The target is the probable chemoreceptor glutamine deamidase CheD, from bacteria.

Target sequence: MRTVRVGIAESGVVVNPDSVTTLGLGSCVGVTLYDERKKIGGMVHVMLPSTELAKGGDFNKSKFADSGVPDLVDQMVRFGADRRRLVAKMAGGAQMFSVGGSGESILKIGSRNVEACRKALVGLGIPIVAEDTGGTWGRTVVLFAESGILEIRAIGRAKNQI

Starting binder sequence: ESIKEILDEVRDLFKETKDEIKKAAKEGDDEKIEELLLDFAKRARKLFKELVSEIRKENKKNAKKLIKDAAEMKEDMYLDLQEVINNYN

Predicted structure:
């Protein structure tokens, strides 16, 4: 079994028995796609909600929710997945640098990323079958192509599987 | 002055973490990378709370803007640390 690392604003596709991981999701969102029959999994580490925020000649589709999610679908299909079987999971979108005595967040980047990823998935007709988003902690996630399980780790918190 | 001192501490923390992440990434040590990212987030959050407290205590006219700028700076630092890792994928 090999584990492929996906960095910020990157994406990757794995087939059984491999896994794909991304480290330390903060305000970024890890979106996964999975075809259970083919045992093909994919992951994109989305940094920003919309290509409207792109600067200069920034052509990296994986950086933005509105381009990165559709691009991951295309990658999955190129690897032999059936678009109609894809299910999605999401993790991340935290407000790690929140402040104040009330615990309110000054920046809403995490929640904007989650909503943009949700909008992209809904617009493509891909069901979101589980998510572990928000909060104030970082997450490391691993998608296993064998099972479609998304394992979620955060320091000081129990491991979660969705 | 206290604000400047806290900002200097955040910048020093960022520099130190970045150097450690480069080393861990060159070695392919994903567990160390994760530890460094989350340690930065925890320590930066503490310094940011102190910074917000000092800004509010000084009753500055533009406190809301200063606090927002500081939050954006720390967010950008975390994202920059993540981008450093990409150089070694």

Every structure and binding effect described here is computed, not measured.

I'm curious: do Glu50Met and Glu75Val leave the target more firmly bound in the model than the starting design, our first baseline, does? Binder Glu50 has no steady contact, while Glu75 hydrogen-bonds to target Ser27 and rests against Leu107.

No, predicted binding is far weaker, and the baseline stays. The candidate cannot be placed reliably on the target. Valine cannot make the Ser27 hydrogen bond, a plausible cause, though either substitution could be responsible.

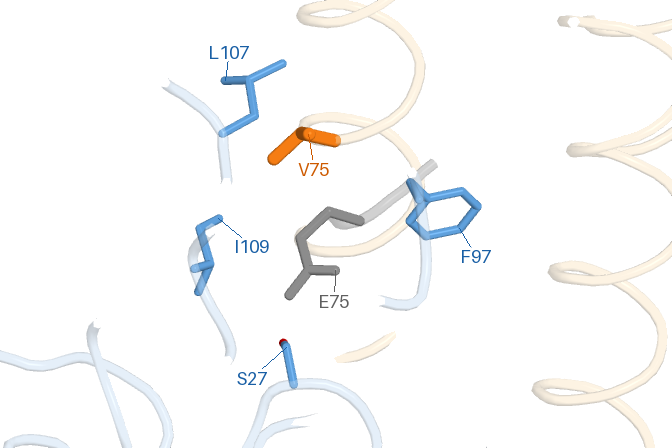
Glu75Val near target Ser27, Phe97, Leu107 and Ile109, with the old side chain gray, the new one orange and target residues blue. Only one of the repeated predictions is pictured each time, with dashes for its possible hydrogen bonds; the text follows the consensus of the predictions, so the two can differ.

If we introduced Arg45Ala and Ala71Val, should we expect the binder to improve? Its Arg45 only grazes target Met96, Phe97, Ser98 and Thr136, and Ala71 sits against Leu107.

No, expect no meaningful change, so neither is kept. Ala45 brushes Met96 and Val71 still meets Leu107. Binder Ile85 gains contact with target Arg5, while Phe48 loses target Val99. The arginine seems dispensable, and a small nonpolar residue still fits at 71.

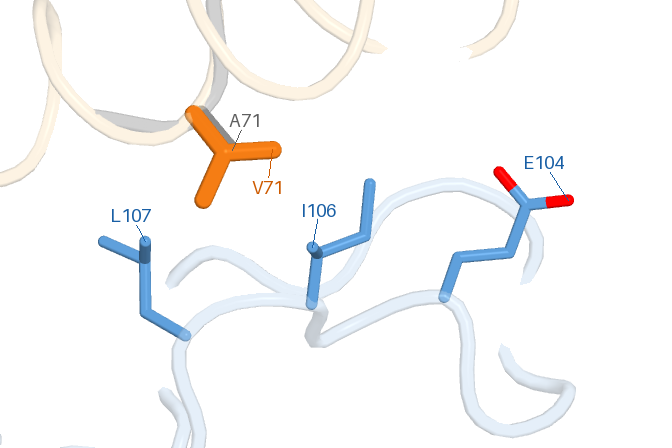
Ala71Val beside target Glu104, Ile106 and Leu107.

How do Ala71Gln and Glu75Val alter predicted recognition of the target? Both original residues touch target Leu107, and Glu75 also bonds to Ser27.

Recognition worsens greatly, and both are dropped. No dependable complex emerges. A second setback involving Val75 casts suspicion on it, but glutamine might also crowd Leu107.

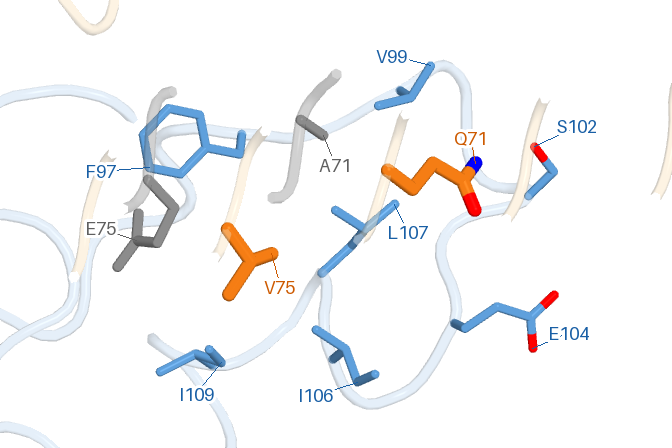
Glu75Val and Ala71Gln amid target Phe97, Val99, Ile106, Leu107 and Ile109.

Is the binder predicted to bind better with Arg45Thr and Val52Ile? Its Arg45 skims the target's Met96 loop and Thr136, and Val52 leans on target Val99.

No, about the same, and the baseline stands. Thr45 hydrogen-bonds to the Met96 backbone, but Ile52 only grazes Val99. Again binder Ile85 picks up target Arg5 and Phe48 releases Val99. Gains and losses may cancel.

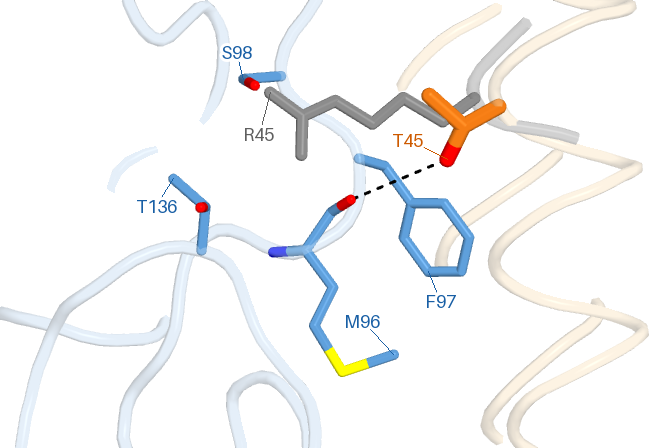
Arg45Thr near target Met96, Phe97, Ser98 and Thr136.

Could you tell me whether Ala71Lys, replacing the methyl group that touches target Leu107, gives a firmer predicted hold than the baseline?

No, a much looser one, and it is discarded. The model finds no trustworthy binding arrangement. Since valine is tolerated here, the likely trouble is a long, charged side chain forced against a hydrophobic patch.

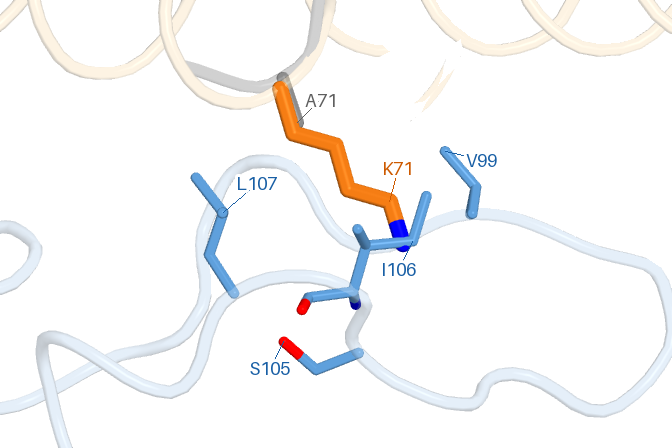
Ala71Lys laid onto the earlier design's pose, with target Val99, Ser105, Ile106 and Leu107.

If we introduced Gln82Ile, should we expect improvement? Binder Gln82 contacts target Ile8 and hydrogen-bonds to the backbone of Leu23 and Gly24.

No, expect a steep decline, so Gln82 stays for now. The binder's placement becomes uncertain. Isoleucine gives up the hydrogen bonds, and its shape, branched right beside the backbone, may fit too poorly to make up for them.

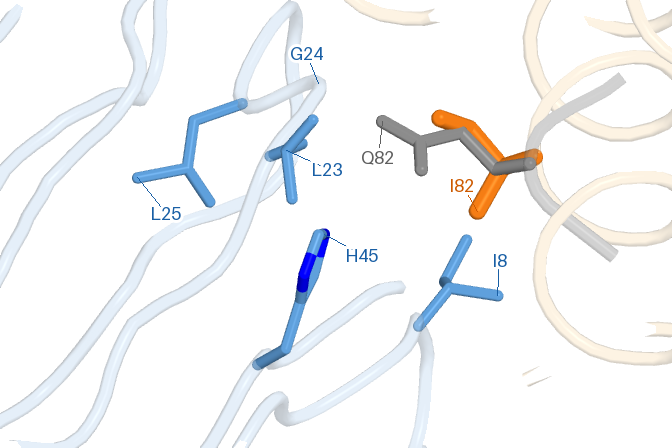
Gln82Ile among target Ile8, Leu23, Gly24, Leu25 and His45.

How does Glu83Phe, replacing a glutamate that lies against target Ile8, alter recognition in the model?

Recognition improves, and this candidate becomes the baseline. Phe83 keeps Ile8 and also reaches target Ala9 and Met47. These side chains offer a carboxylate no partner, whereas an aromatic ring can cover them, so burying more nonpolar surface probably explains the gain.

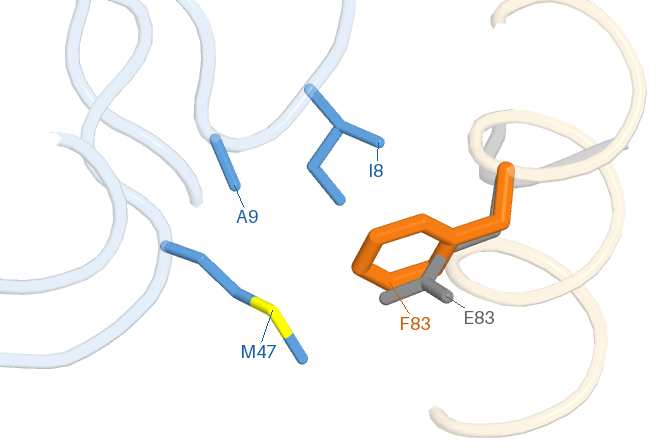
Glu83Phe with target Ile8, Ala9 and Met47.

Is the binder expected to bind better with Glu34Gln and Asn89Gln? Its Glu34 forms a salt bridge with target Arg153 and both touches and hydrogen-bonds to Thr140. Asn89 hydrogen-bonds to target Arg5 and Glu10.

No, far worse, and neither is adopted. The complex is no longer predicted with confidence. One substitution removes the charge facing Arg153 and the other lengthens a hydrogen-bonding side chain; either or both could be the cause.

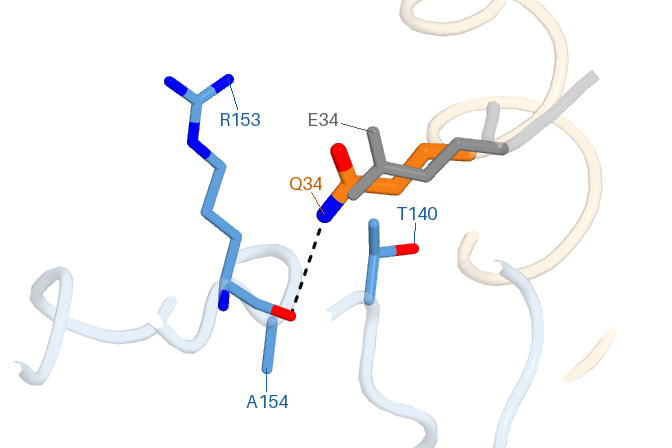
Glu34Gln beside target Thr140, Arg153 and Ala154.

I wonder whether Leu37Met, changing a leucine that nestles against target Leu23, makes the modelled grip firmer than the baseline's.

No, less firm, so leucine stays. Met37 holds no steady contact. Binder Arg45 also loses its bond to the target's Thr136 backbone, Val52 leaves target Val99, and Glu75 leaves target Ile109. Flexible methionine may seat the helix less securely than leucine does.

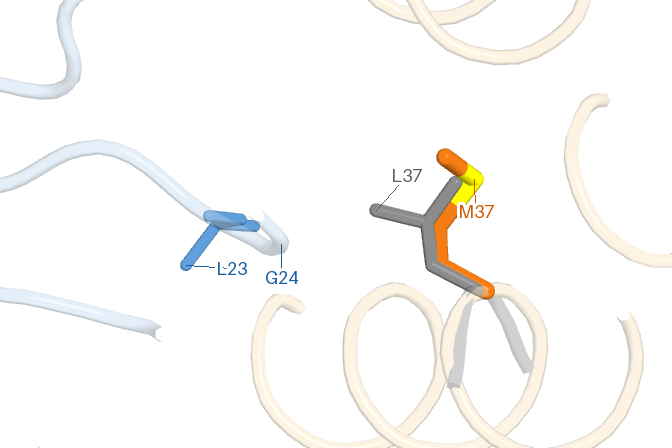
Leu37Met near target Leu23 and Gly24.

With Arg45Gln, should we expect a better binder? In the current baseline, Arg45 hydrogen-bonds to the side chain and backbone of target Thr136.

No, expect little difference, and the baseline is unchanged. Gln45 instead touches target Phe97 and bonds to the Ser98 backbone. With alanine and threonine also tolerated, this position seems to contribute little whichever partner it finds.

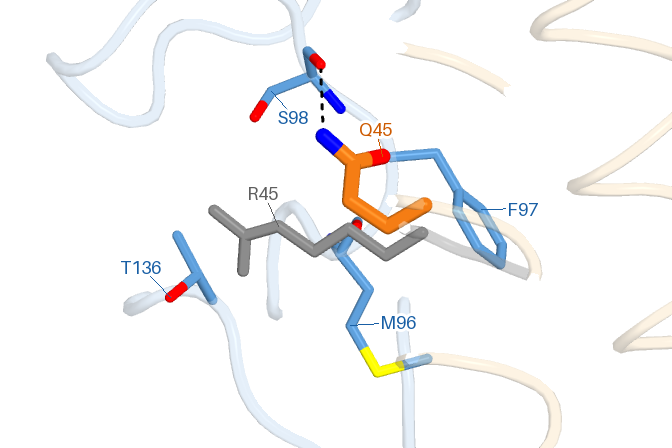
Arg45Gln with target Met96, Phe97, Ser98 and Thr136.

What does Leu38Tyr do to predicted recognition, given that the binder's leucine touches target Gly138 and Ile155?

Recognition improves, and Tyr38 joins Phe83 in the baseline. The tyrosine keeps Ile155 but not Gly138. Binder Glu34 gains target Leu23 and Ala41 gains Phe97, while the Asp30–Arg5 and Leu37–Leu23 packing and the Glu34–Thr140 hydrogen bond disappear. The ring may cover Ile155 better, but this mixed exchange does not clearly explain the gain.

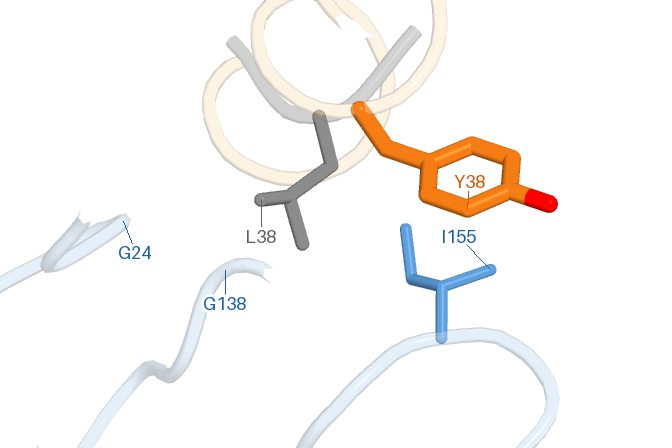
Leu38Tyr near target Gly24, Gly138 and Ile155.

Does the model bind the target better with Asn86Asp? Binder Asn86 contacts target Gly7 and Glu10 and hydrogen-bonds to the Ile8 backbone.

No, much worse, and the asparagine is retained. No convincing bound structure appears. Aspartate has nearly the same shape, but it lacks the amide's hydrogen-bond donor and puts a negative charge beside Glu10, both likely penalties.

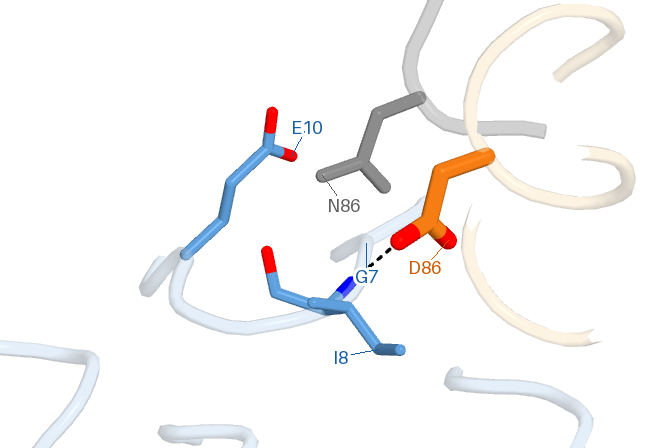
Asn86Asp with target Gly7, Ile8 and Glu10.

I'd appreciate your insight: do Asp30Glu and Phe48Trp give a firmer computed hold than the baseline? Binder Asp30 forms a salt bridge with target Arg5 and touches Leu23, while Phe48 lies against target Val99 and Ile106.

No, a far weaker one, and both are set aside. The binder has no well-defined position on the target. Each substitution keeps its chemical character but adds size, which suggests that at least one site is short of room.

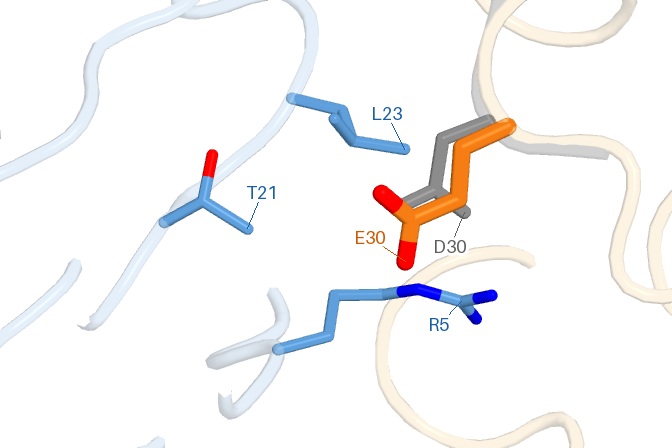
Asp30Glu laid onto the earlier design's pose, with target Arg5, Thr21 and Leu23.

If we combined Glu34Gln and Asn86Trp, should we expect improvement? Binder Glu34 pairs with target Arg153 and touches Leu23 and Thr140, and Asn86 sits against Gly7 and Glu10, bonded to the Ile8 backbone.

No, expect a large decline, leaving the baseline in place. The predicted docking is unreliable. The salt bridge cannot form, and bulky tryptophan is unlikely to reproduce asparagine's backbone bond. Glu34Gln has now featured in two setbacks, but never alone.

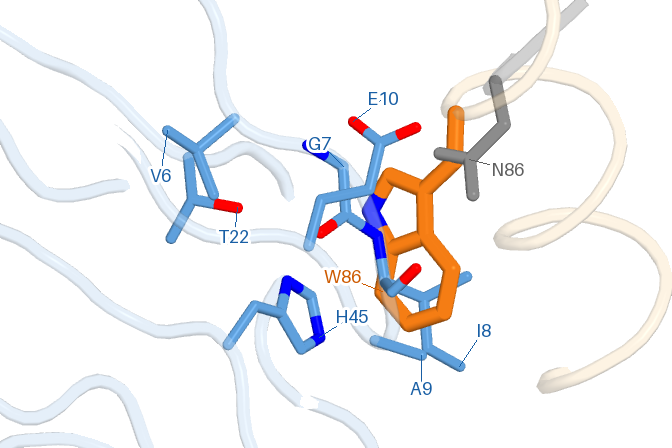
Asn86Trp laid onto the earlier design's pose, with target Val6 through Glu10, Thr22 and His45.

How do Lys74Leu and Gln82Leu change modelled recognition? Binder Lys74 rests on target Phe97, and Gln82 touches Ile8 while bonding to the Leu23 and Gly24 backbone.

Recognition improves, and both enter the baseline. Leu74 keeps Phe97, and Leu82 meets Ile8 and Gly24. Binder Glu35 gains target Ile155 and Arg45 gains Phe97, while the Glu34–Leu23, Ala41–Phe97 and Phe48–Ile106 contacts go.

Both leucines plausibly suit their nonpolar neighbours, though neither can be credited alone. The glutamine's hydrogen bonds are evidently not essential here. Leucine branches farther from the backbone than isoleucine and may fit better, but the rest of the binder also differs between those candidates.

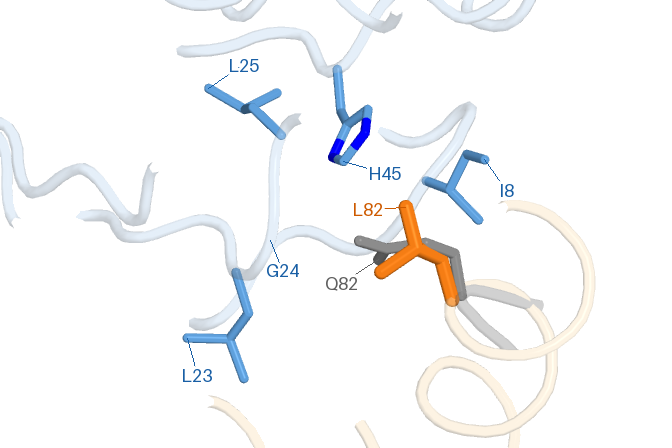
Gln82Leu among target Ile8, Leu23, Gly24, Leu25 and His45.

Is predicted binding better with Lys64Arg, at a binder position that has no steady target contact?

No, about the same, and it is not kept. Arg64 makes no lasting contact either, although binder Lys68 now touches target Leu107. Trading one positive side chain for another away from the target probably changes little.

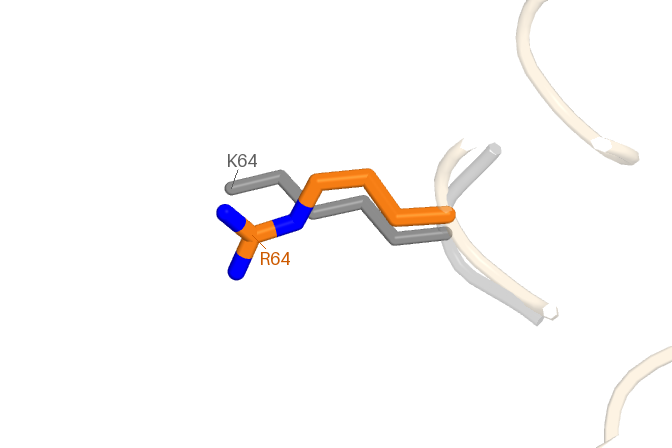
Lys64Arg, with no target residue close enough to draw.

I'm curious whether Glu72Gln, neutralising a glutamate that lies along target Leu107, tightens the predicted hold over the baseline's.

No, it is about as firm, and the baseline stays. Gln72 still touches Leu107, as binder Lys68 now does too. The contact probably depends on the side chain's carbon stretch rather than its charge.

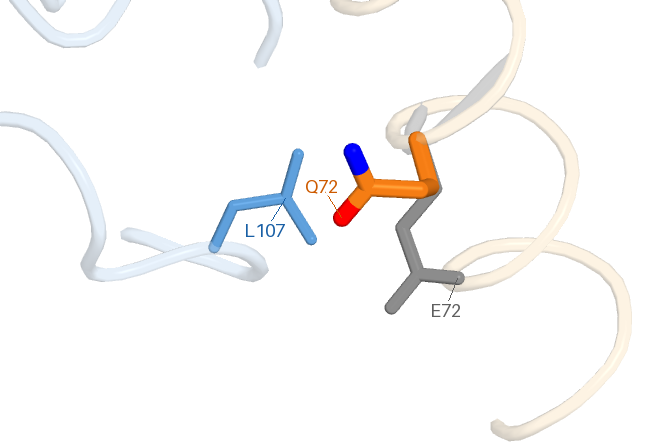
Glu72Gln beside target Leu107.

The best design overall carries Leu38Tyr, Lys74Leu, Gln82Leu and Glu83Phe. It is predicted to bind far better than the start, with a confidently modelled interface.

Final binder sequence: ESIKEILDEVRDLFKETKDEIKKAAKEGDDEKIEELLYDFAKRARKLFKELVSEIRKENKKNAKKLIKDAAEMLEDMYLDLLFVINNYN

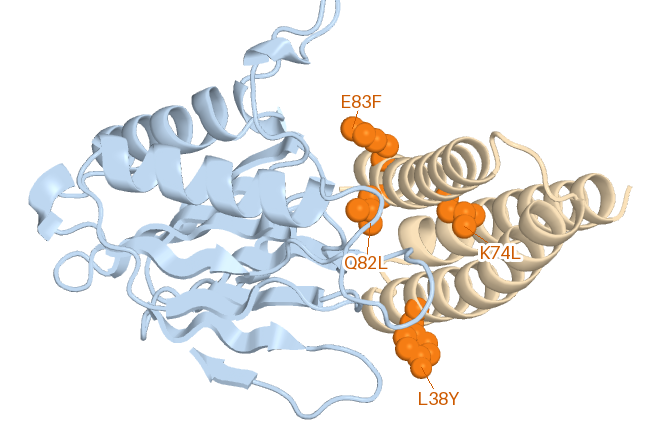
The final complex, with the target pale blue, the binder pale orange and side chains that differ from the start as orange spheres.

So what does this target want from a binder? The predictions favor well-fitted hydrophobic side chains on the second and third helices: phenylalanine at 83 over target Ile8, Ala9 and Met47, tyrosine at 38 against Ile155, and leucines together at 74 and 82, against Phe97 and Ile8. Binder Phe48 covers target Phe97 through Val99, and Tyr78 touches Met96 while bonding to the Gly24 backbone. Position 71, against target Leu107, is best kept small and nonpolar.

They also favor keeping the polar anchors. The clearest is the neutral amide of binder Asn86, bonded to the target's Ile8 backbone. The case for Asp30 with target Arg5, Glu34 with Arg153, Glu75 with Ser27, and Asn89 with Arg5 and Glu10 is less certain, since these were changed only in pairs. Positions 45, 64 and 72 tolerate the substitutions tried. The predictions argue against lysine at 71, aspartate at 86, isoleucine at 82, methionine at 37, and enlarging 30 and 48 together.